The target was a homolog of the guanine nucleotide exchange factor MSS4 from Pyroglyphidae, the house dust mite family. Its binding site consisted mostly of loops, and the binder was a nanobody.

Target sequence: MNEMNESKSDDVELLSNGNNRLDCRCKVTGCNSLIFRTDTAPLHRQEQKLPLGDHVDTISTFWRLDDVFKFENVTFTKETETENGKIKYLACCDCEYGPIGYQDVKNQICYVAIDRVKYSQPKNNDDHDS

Starting nanobody: QVQLQESGGGLVQPGGSLRLSCAASGRTISDYSVSWFRQAPGKEREFVAVARRGGRPAFYADSVQGRFTVSRDDAKNTVYLQMNSLKPEDTAVYYCAISDFPIAPGWFKYWGQGTQVTVSA

In silico complex, binder last:
């Protein structure tokens, strides 16, 4: 019944022209801080271990941000040594929920787990921000 | 090895006030952010407020902004949540938790047992 499970639908509904279709927000009920805006990041498929509470999940799909200035609200942990080099974990800058992803310190590329954020329609009105 | 103990919950009428305390032992909390969460029956646990480390400004959920205030007392190793203008929708068990950010990836590793707040006429 769920061997195919919900993960197939996440790719199609989340993209527009190769980037995130929706605004990405903090998943914490009550916080909802904007992490990054629509049309900012493509998907990146890579298996990466990412902590969750008392255990570690293997996550396979991330938003890829190669420029930290594309984030609206994110903060970083101190460096952690892993088998694949040094990383920093990412968290919501406001409520500190995380890890929502990680930064590859060597390459300065950030990866945000697709299932550790939530999505909202963009409210951005081009006539007053641009 | 941190233990957290919430207190100060109770029954209060709409419009009333309560002050919750989160007392920590086993570790000095001055180096950590301490967050308040709440959970009503049948609902997901939700963020309420965070008393951030290092003198950074507190942050509040929209639903409590302007009514709730967090504060710290380093001498007592305690964080407080002052709740004013209480509403029935504030009824919940309130928990405090310590975030290990930015030191370690273990998020909200230490939780208190919770204290019940009930707002009803």

Residues are numbered sequentially along each chain, not by an antibody scheme. The site included the target's loop around T29, the stretch from T75 to K78, an acidic loop carrying D94 and E96, and the strand residues P51 and Y89.

All structures here were computed, and each outcome reflects how a prediction model scored the interface rather than a measurement. Each mutant was built on and compared with the best design so far, called the parent.

## Mutant 1: W107F

The CDR3 substitution W107F was predicted to be beneficial. The tryptophan had rested against target residues T77, A91, E96, G98 and P99 and hydrogen-bonded to the backbone of E96. Phenylalanine kept P99, reached the target's L52 and formed a backbone-to-backbone hydrogen bond with G98. The smaller ring may have let the two main chains approach each other, and this mutant became the parent.

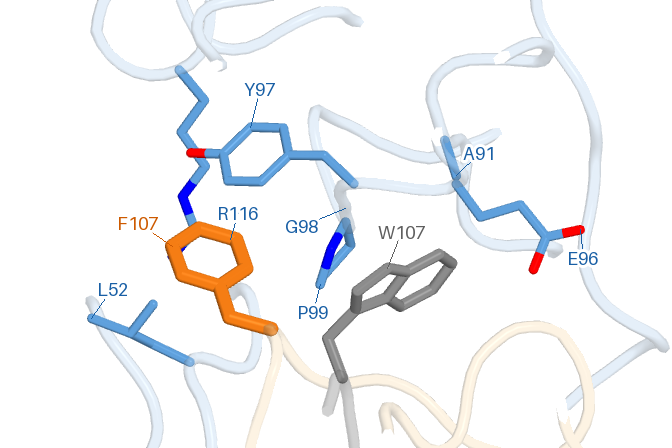
W107F, with the old side chain in gray, the new one in orange and target residues including L52, E96, G98 and P99 in blue. These views use one predicted model apiece and draw its polar contacts as dashes; a bond that most other predictions lack is treated as absent in the text.

## Mutant 2: F59L

Changing F59 in CDR2 to leucine gave a far poorer predicted binder. The phenylalanine had lain against the target's C31 and D94, whereas the mutant could not be placed on the target with confidence. Leucine is also hydrophobic, so the ring's size or flat shape may have mattered.

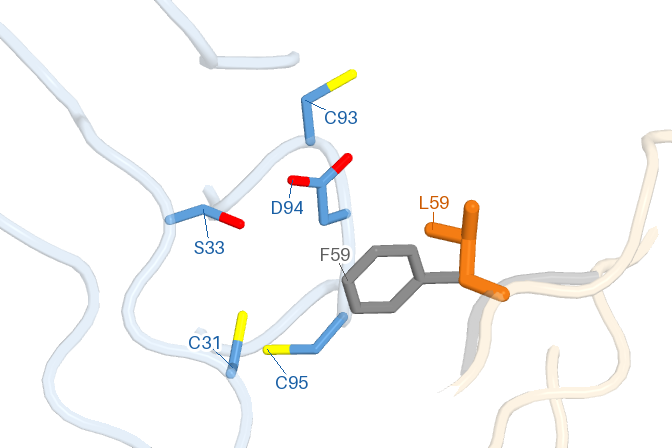
F59L laid onto the parent's pose, near target residues C31, S33 and D94.

## Mutant 3: F101R and F108V

Together, F101R and F108V in CDR3 were predicted to be strongly deleterious. In the parent, F101 contacted target residues T77, Y89, L90 and A91, while F108 leaned on the target's Y97. One ring gave way to a flexible, charged chain and the other to a small, branched one. No reliable pose emerged, and neither substitution could be blamed separately.

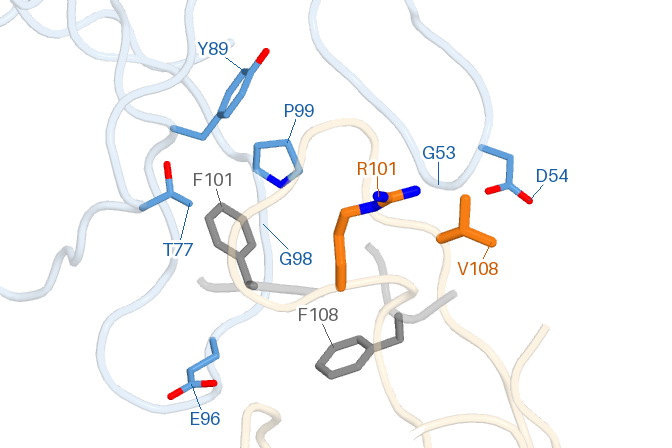
F101R and F108V laid onto the parent's pose, with target residues including T77, Y89 and E96.

## Mutant 4: F101Y

F101Y, which added a hydroxyl to the ring, was inferior by the score. The tyrosine kept the target's T77 but traded Y89, L90 and A91 for T75, F76 and E96. It made no hydrogen bond to the target, so it may have given up a hydrophobic patch without gaining a partner for its polar tip.

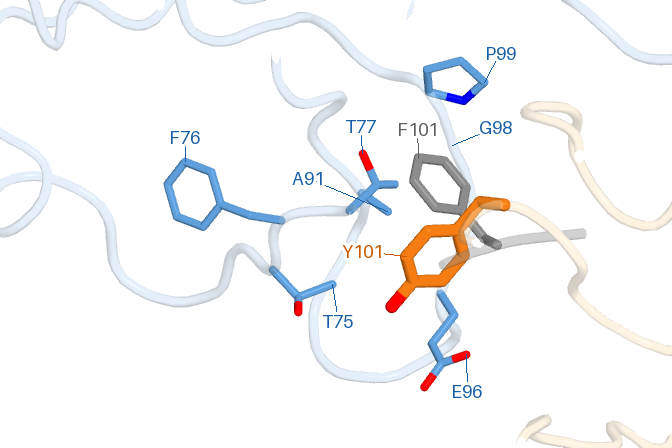
F101Y among target residues including T75, F76, T77 and E96.

## Mutant 5: P105T

The CDR3 mutant P105T was a poorer predicted binder. Proline had sat against the target's P51 and Y89. Threonine lost both contacts and made a main-chain hydrogen bond with the target's G98, while the binder's F107 came away from target P99. Proline both offers a nonpolar surface and restricts the backbone, and either property could have helped here.

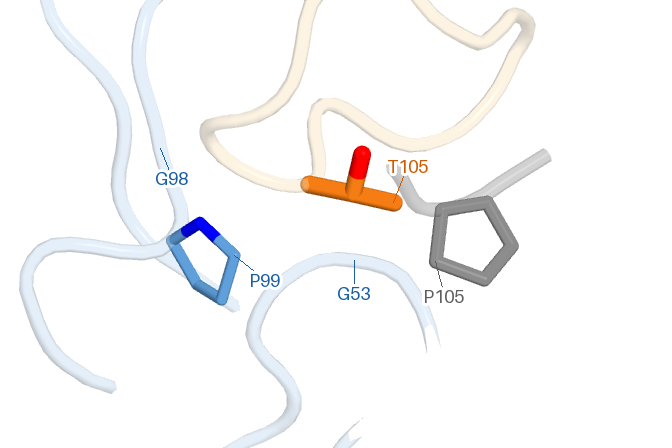
P105T near target residues G53, G98 and P99, with the old binder laid onto the new pose.

## Mutant 6: R56S and A104G

Combining R56S in CDR2 with A104G in CDR3 produced a better predicted binder, and both were carried forward. R56 had formed a salt bridge with the target's E96 in the starting design, but in this parent neither it nor A104 had a consistent target contact. S56 made none either, and G104 only grazed the target's T77. These contacts did not explain the gain or show which substitution supplied it.

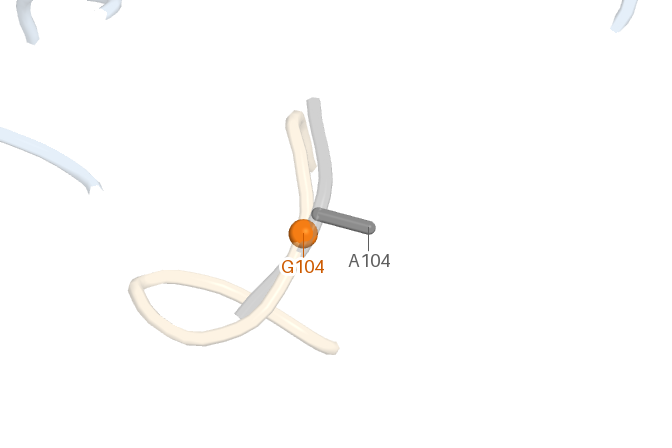
A104G, with no target residue close enough to be drawn.

## Mutant 7: F59H

F59H was markedly inferior by the score. Histidine still lay against the target's D94, but it replaced the packing against C31 with a hydrogen bond to that residue's backbone. The binder's framework residue F47 also lost contact with target V28. A smaller, polar ring was apparently a poor stand-in for phenylalanine, even with an added hydrogen bond.

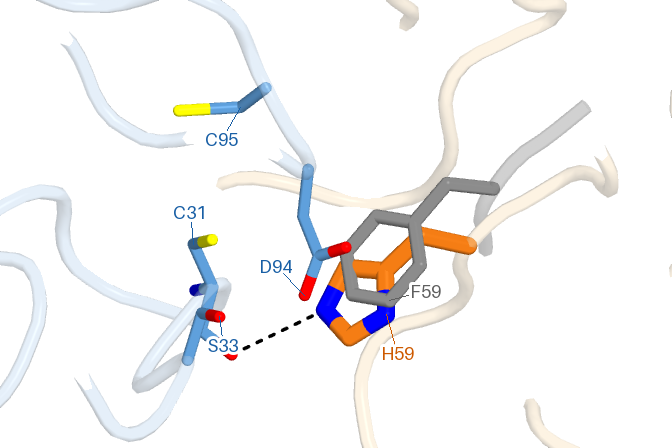
F59H beside target residues C31, S33, D94 and C95.

## Mutant 8: I103F

With I103F in CDR3, the design was superior by the score and became the new parent. Isoleucine had made no lasting contact with the target, whereas phenylalanine reached its K78. Lysine has a long hydrocarbon stem beneath its charge, which plausibly gave the larger ring a surface to rest on.

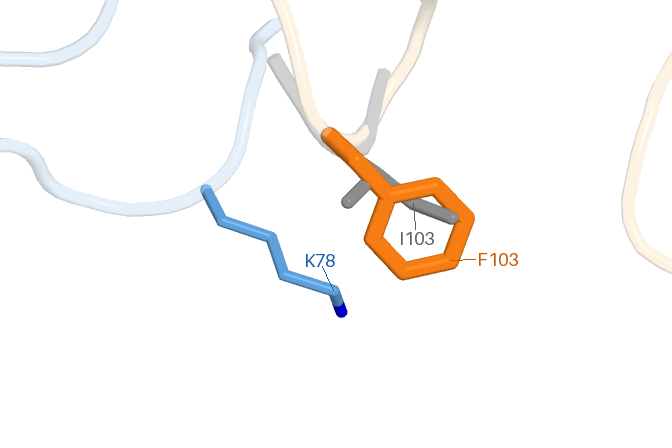
I103F next to target residue K78.

## Mutant 9: G104H

Histidine in place of the binder's G104 was predicted to be highly deleterious. Glycine's faint contact with the target's T77 disappeared, and histidine found no steady partner. In CDR2, the salt bridge to target E96 passed from R52 to R53. That change suggested that adding a side chain at 104 had altered how the nanobody sat.

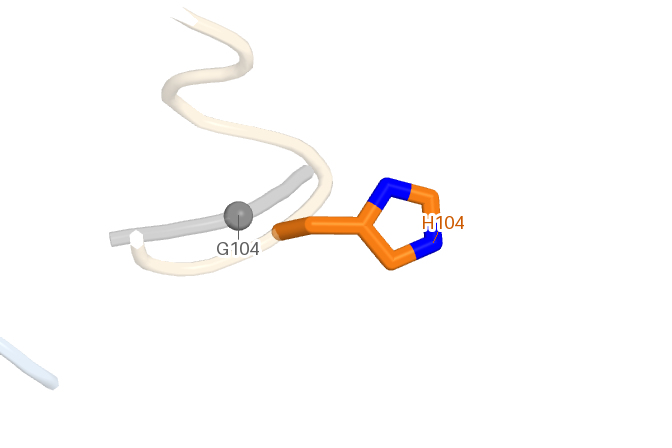
G104H, with no target residue near enough to show.

## Mutant 10: F59V

F59V made a poorer predicted binder. The short valine retained the target's D94 but no longer reached C31. The binder's R52 also lost its packing against D94, its hydrogen bond to that residue's backbone and its salt bridge with target E96. The phenylalanine may therefore have helped hold this polar network in place.

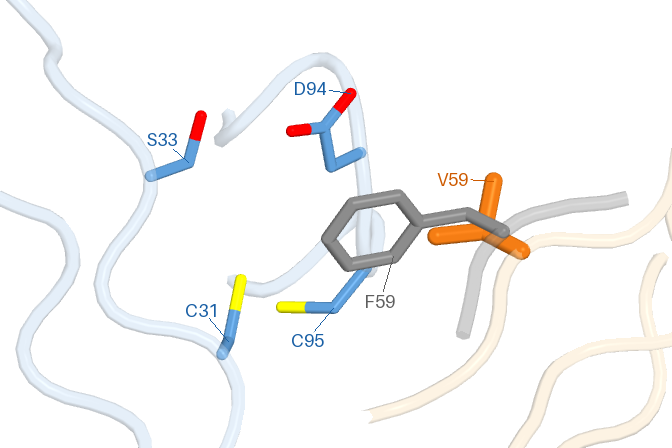
F59V with target residues C31, S33, D94 and C95.

## Mutant 11: G104N and F107Y

The CDR3 pair G104N and F107Y was far inferior by the score. In the parent, G104 and F107 only brushed the target's T77 and G98, respectively. Both new residues met target G53 instead, the asparagine just faintly. The binder's P102 and F103 lost their hold on target K78, and R52 lost its salt bridge with E96. The loop seemed to have shifted, though either substitution could have caused that.

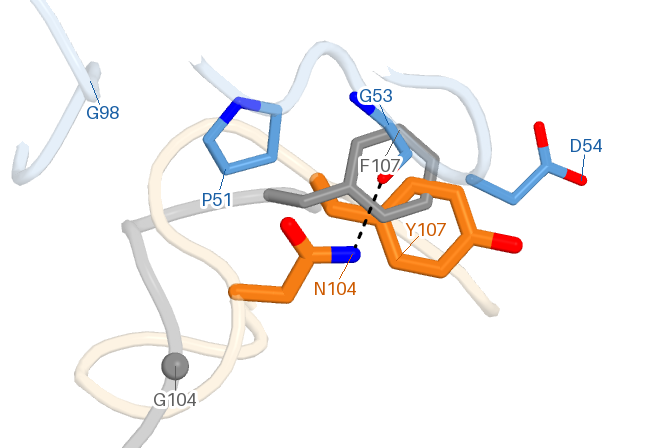
G104N and F107Y near target residues P51, G53, D54 and G98.

## Mutant 12: P102S

Predicted binding fell sharply with P102S in CDR3. Proline's backbone had been hydrogen-bonded to that of the target's K78, but serine kept no stable contact. The binder's F103 also left K78, and both F101 and R52 lost interactions with target E96. Serine has the same backbone carbonyl, so proline's contribution was probably to hold the loop in a suitable shape.

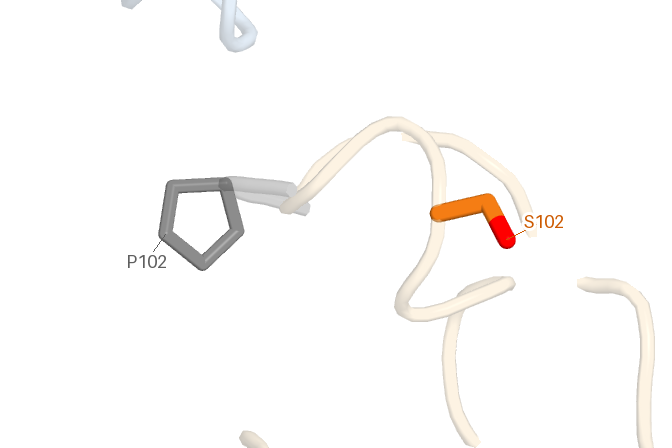
P102S, with the old binder laid onto the new pose and no target residue close enough to draw.

## Mutant 13: G104R

G104R yielded a much poorer predicted binder. Glycine had only skimmed the target's T77, yet with arginine there, the nanobody's placement became uncertain. A long, charged side chain may have been incompatible with the turn that CDR3 made at this position.

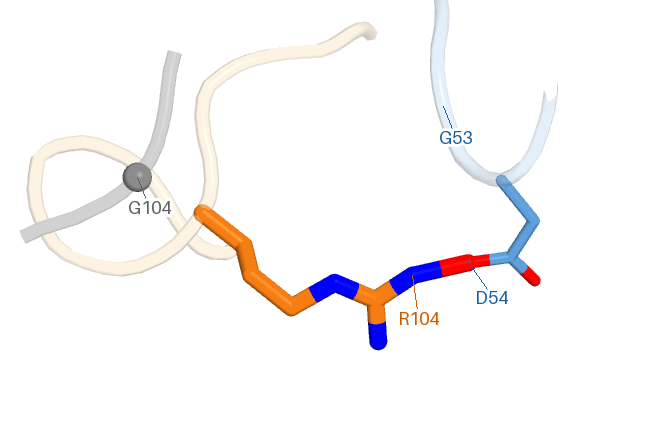
G104R with target residues G53 and D54.

## Mutant 14: G104L

G104L was predicted to be severely deleterious. Leucine gave up the light touch on the target's T77 without finding another partner, and the binder's framework residue A61 separated from target G30. Since nonpolar, polar and charged replacements had all fared badly, glycine's small size or backbone freedom seemed the likeliest requirement.

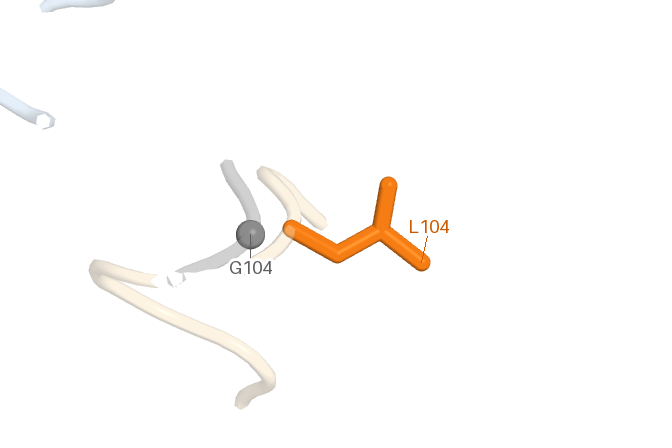
G104L, with no target residue within drawing range.

## Mutant 15: F101Y

On the current parent, F101Y was predicted to be beneficial and was kept. F101 already lay against the target's T75, T77 and E96, and tyrosine preserved these contacts while adding a hydrogen bond to T75.

The same substitution had been unfavorable in mutant 4, before R56S, A104G and I103F. There the ring had changed partners, whereas here it was apparently already positioned to put a hydroxyl to use.

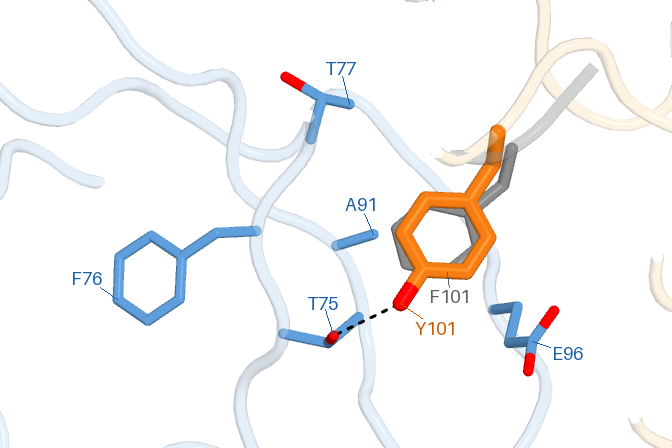
F101Y beside target residues T75, F76, T77, A91 and E96.

## Mutant 16: F59L and F103E

Pairing F59L in CDR2 with F103E in CDR3 left the design greatly inferior by the score, with no trustworthy pose. The substitutions removed one ring from the target's C31 and D94 and another from its K78. Glutamate could in principle pair with that lysine, but no rescue was evident. F59L alone had been damaging on an earlier parent, so the effect of F103E remained unknown.

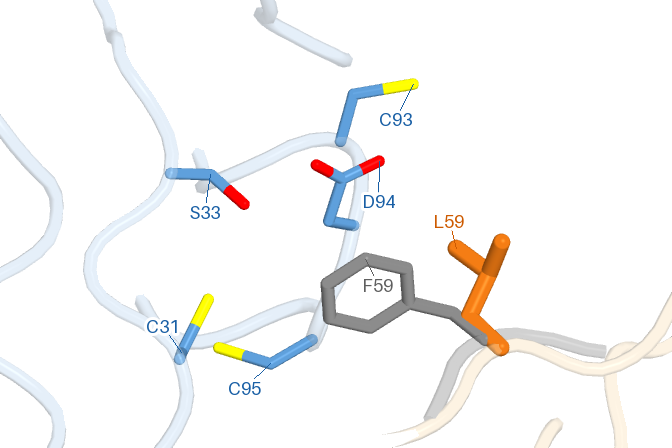
F59L laid onto the parent's pose, beside target residues including C31, D94 and C95.

## What the predictions favored

The best design was mutant 15, which carried R56S, F101Y, I103F, A104G and W107F. It was a far better predicted binder than the starting nanobody, with a confidently modelled interface.

Final nanobody: QVQLQESGGGLVQPGGSLRLSCAASGRTISDYSVSWFRQAPGKEREFVAVARRGGSPAFYADSVQGRFTVSRDDAKNTVYLQMNSLKPEDTAVYYCAISDYPFGPGFFKYWGQGTQVTVSA

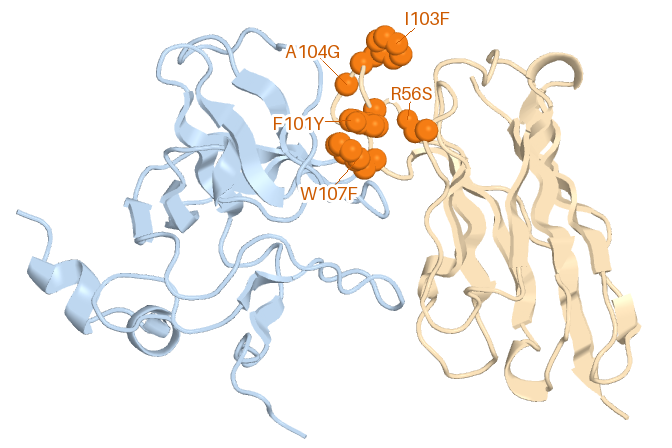
The final complex, with the target in pale blue, the binder in pale orange and side chains that differ from the start as orange spheres.

The predictions favored an aromatic CDR3 spread across the target's loops. Tyrosine at 101 suited target T75 once the other substitutions were present. Phenylalanines served at 103 against K78, at 107 against T77, A91 and the stretch from E96 to P99, and at 108 against Y97, although 108 was never changed alone. Prolines at 102 and 105 and glycine at 104 were preferred, probably in part for shaping the loop.

In CDR2, the models favored phenylalanine at 59 against the target's C31 and D94. Other contacts came from positions that were never varied: the binder's R52 and S33 gave target E96 a positive charge and a hydrogen bond, while framework residues E44, E46, F47 and A61 held the target's V28 to G30.

The changes to avoid, by these predictions, were smaller side chains at 59, bulky ones at 104, replacement of either proline, and removal of the rings at 101 and 108 together.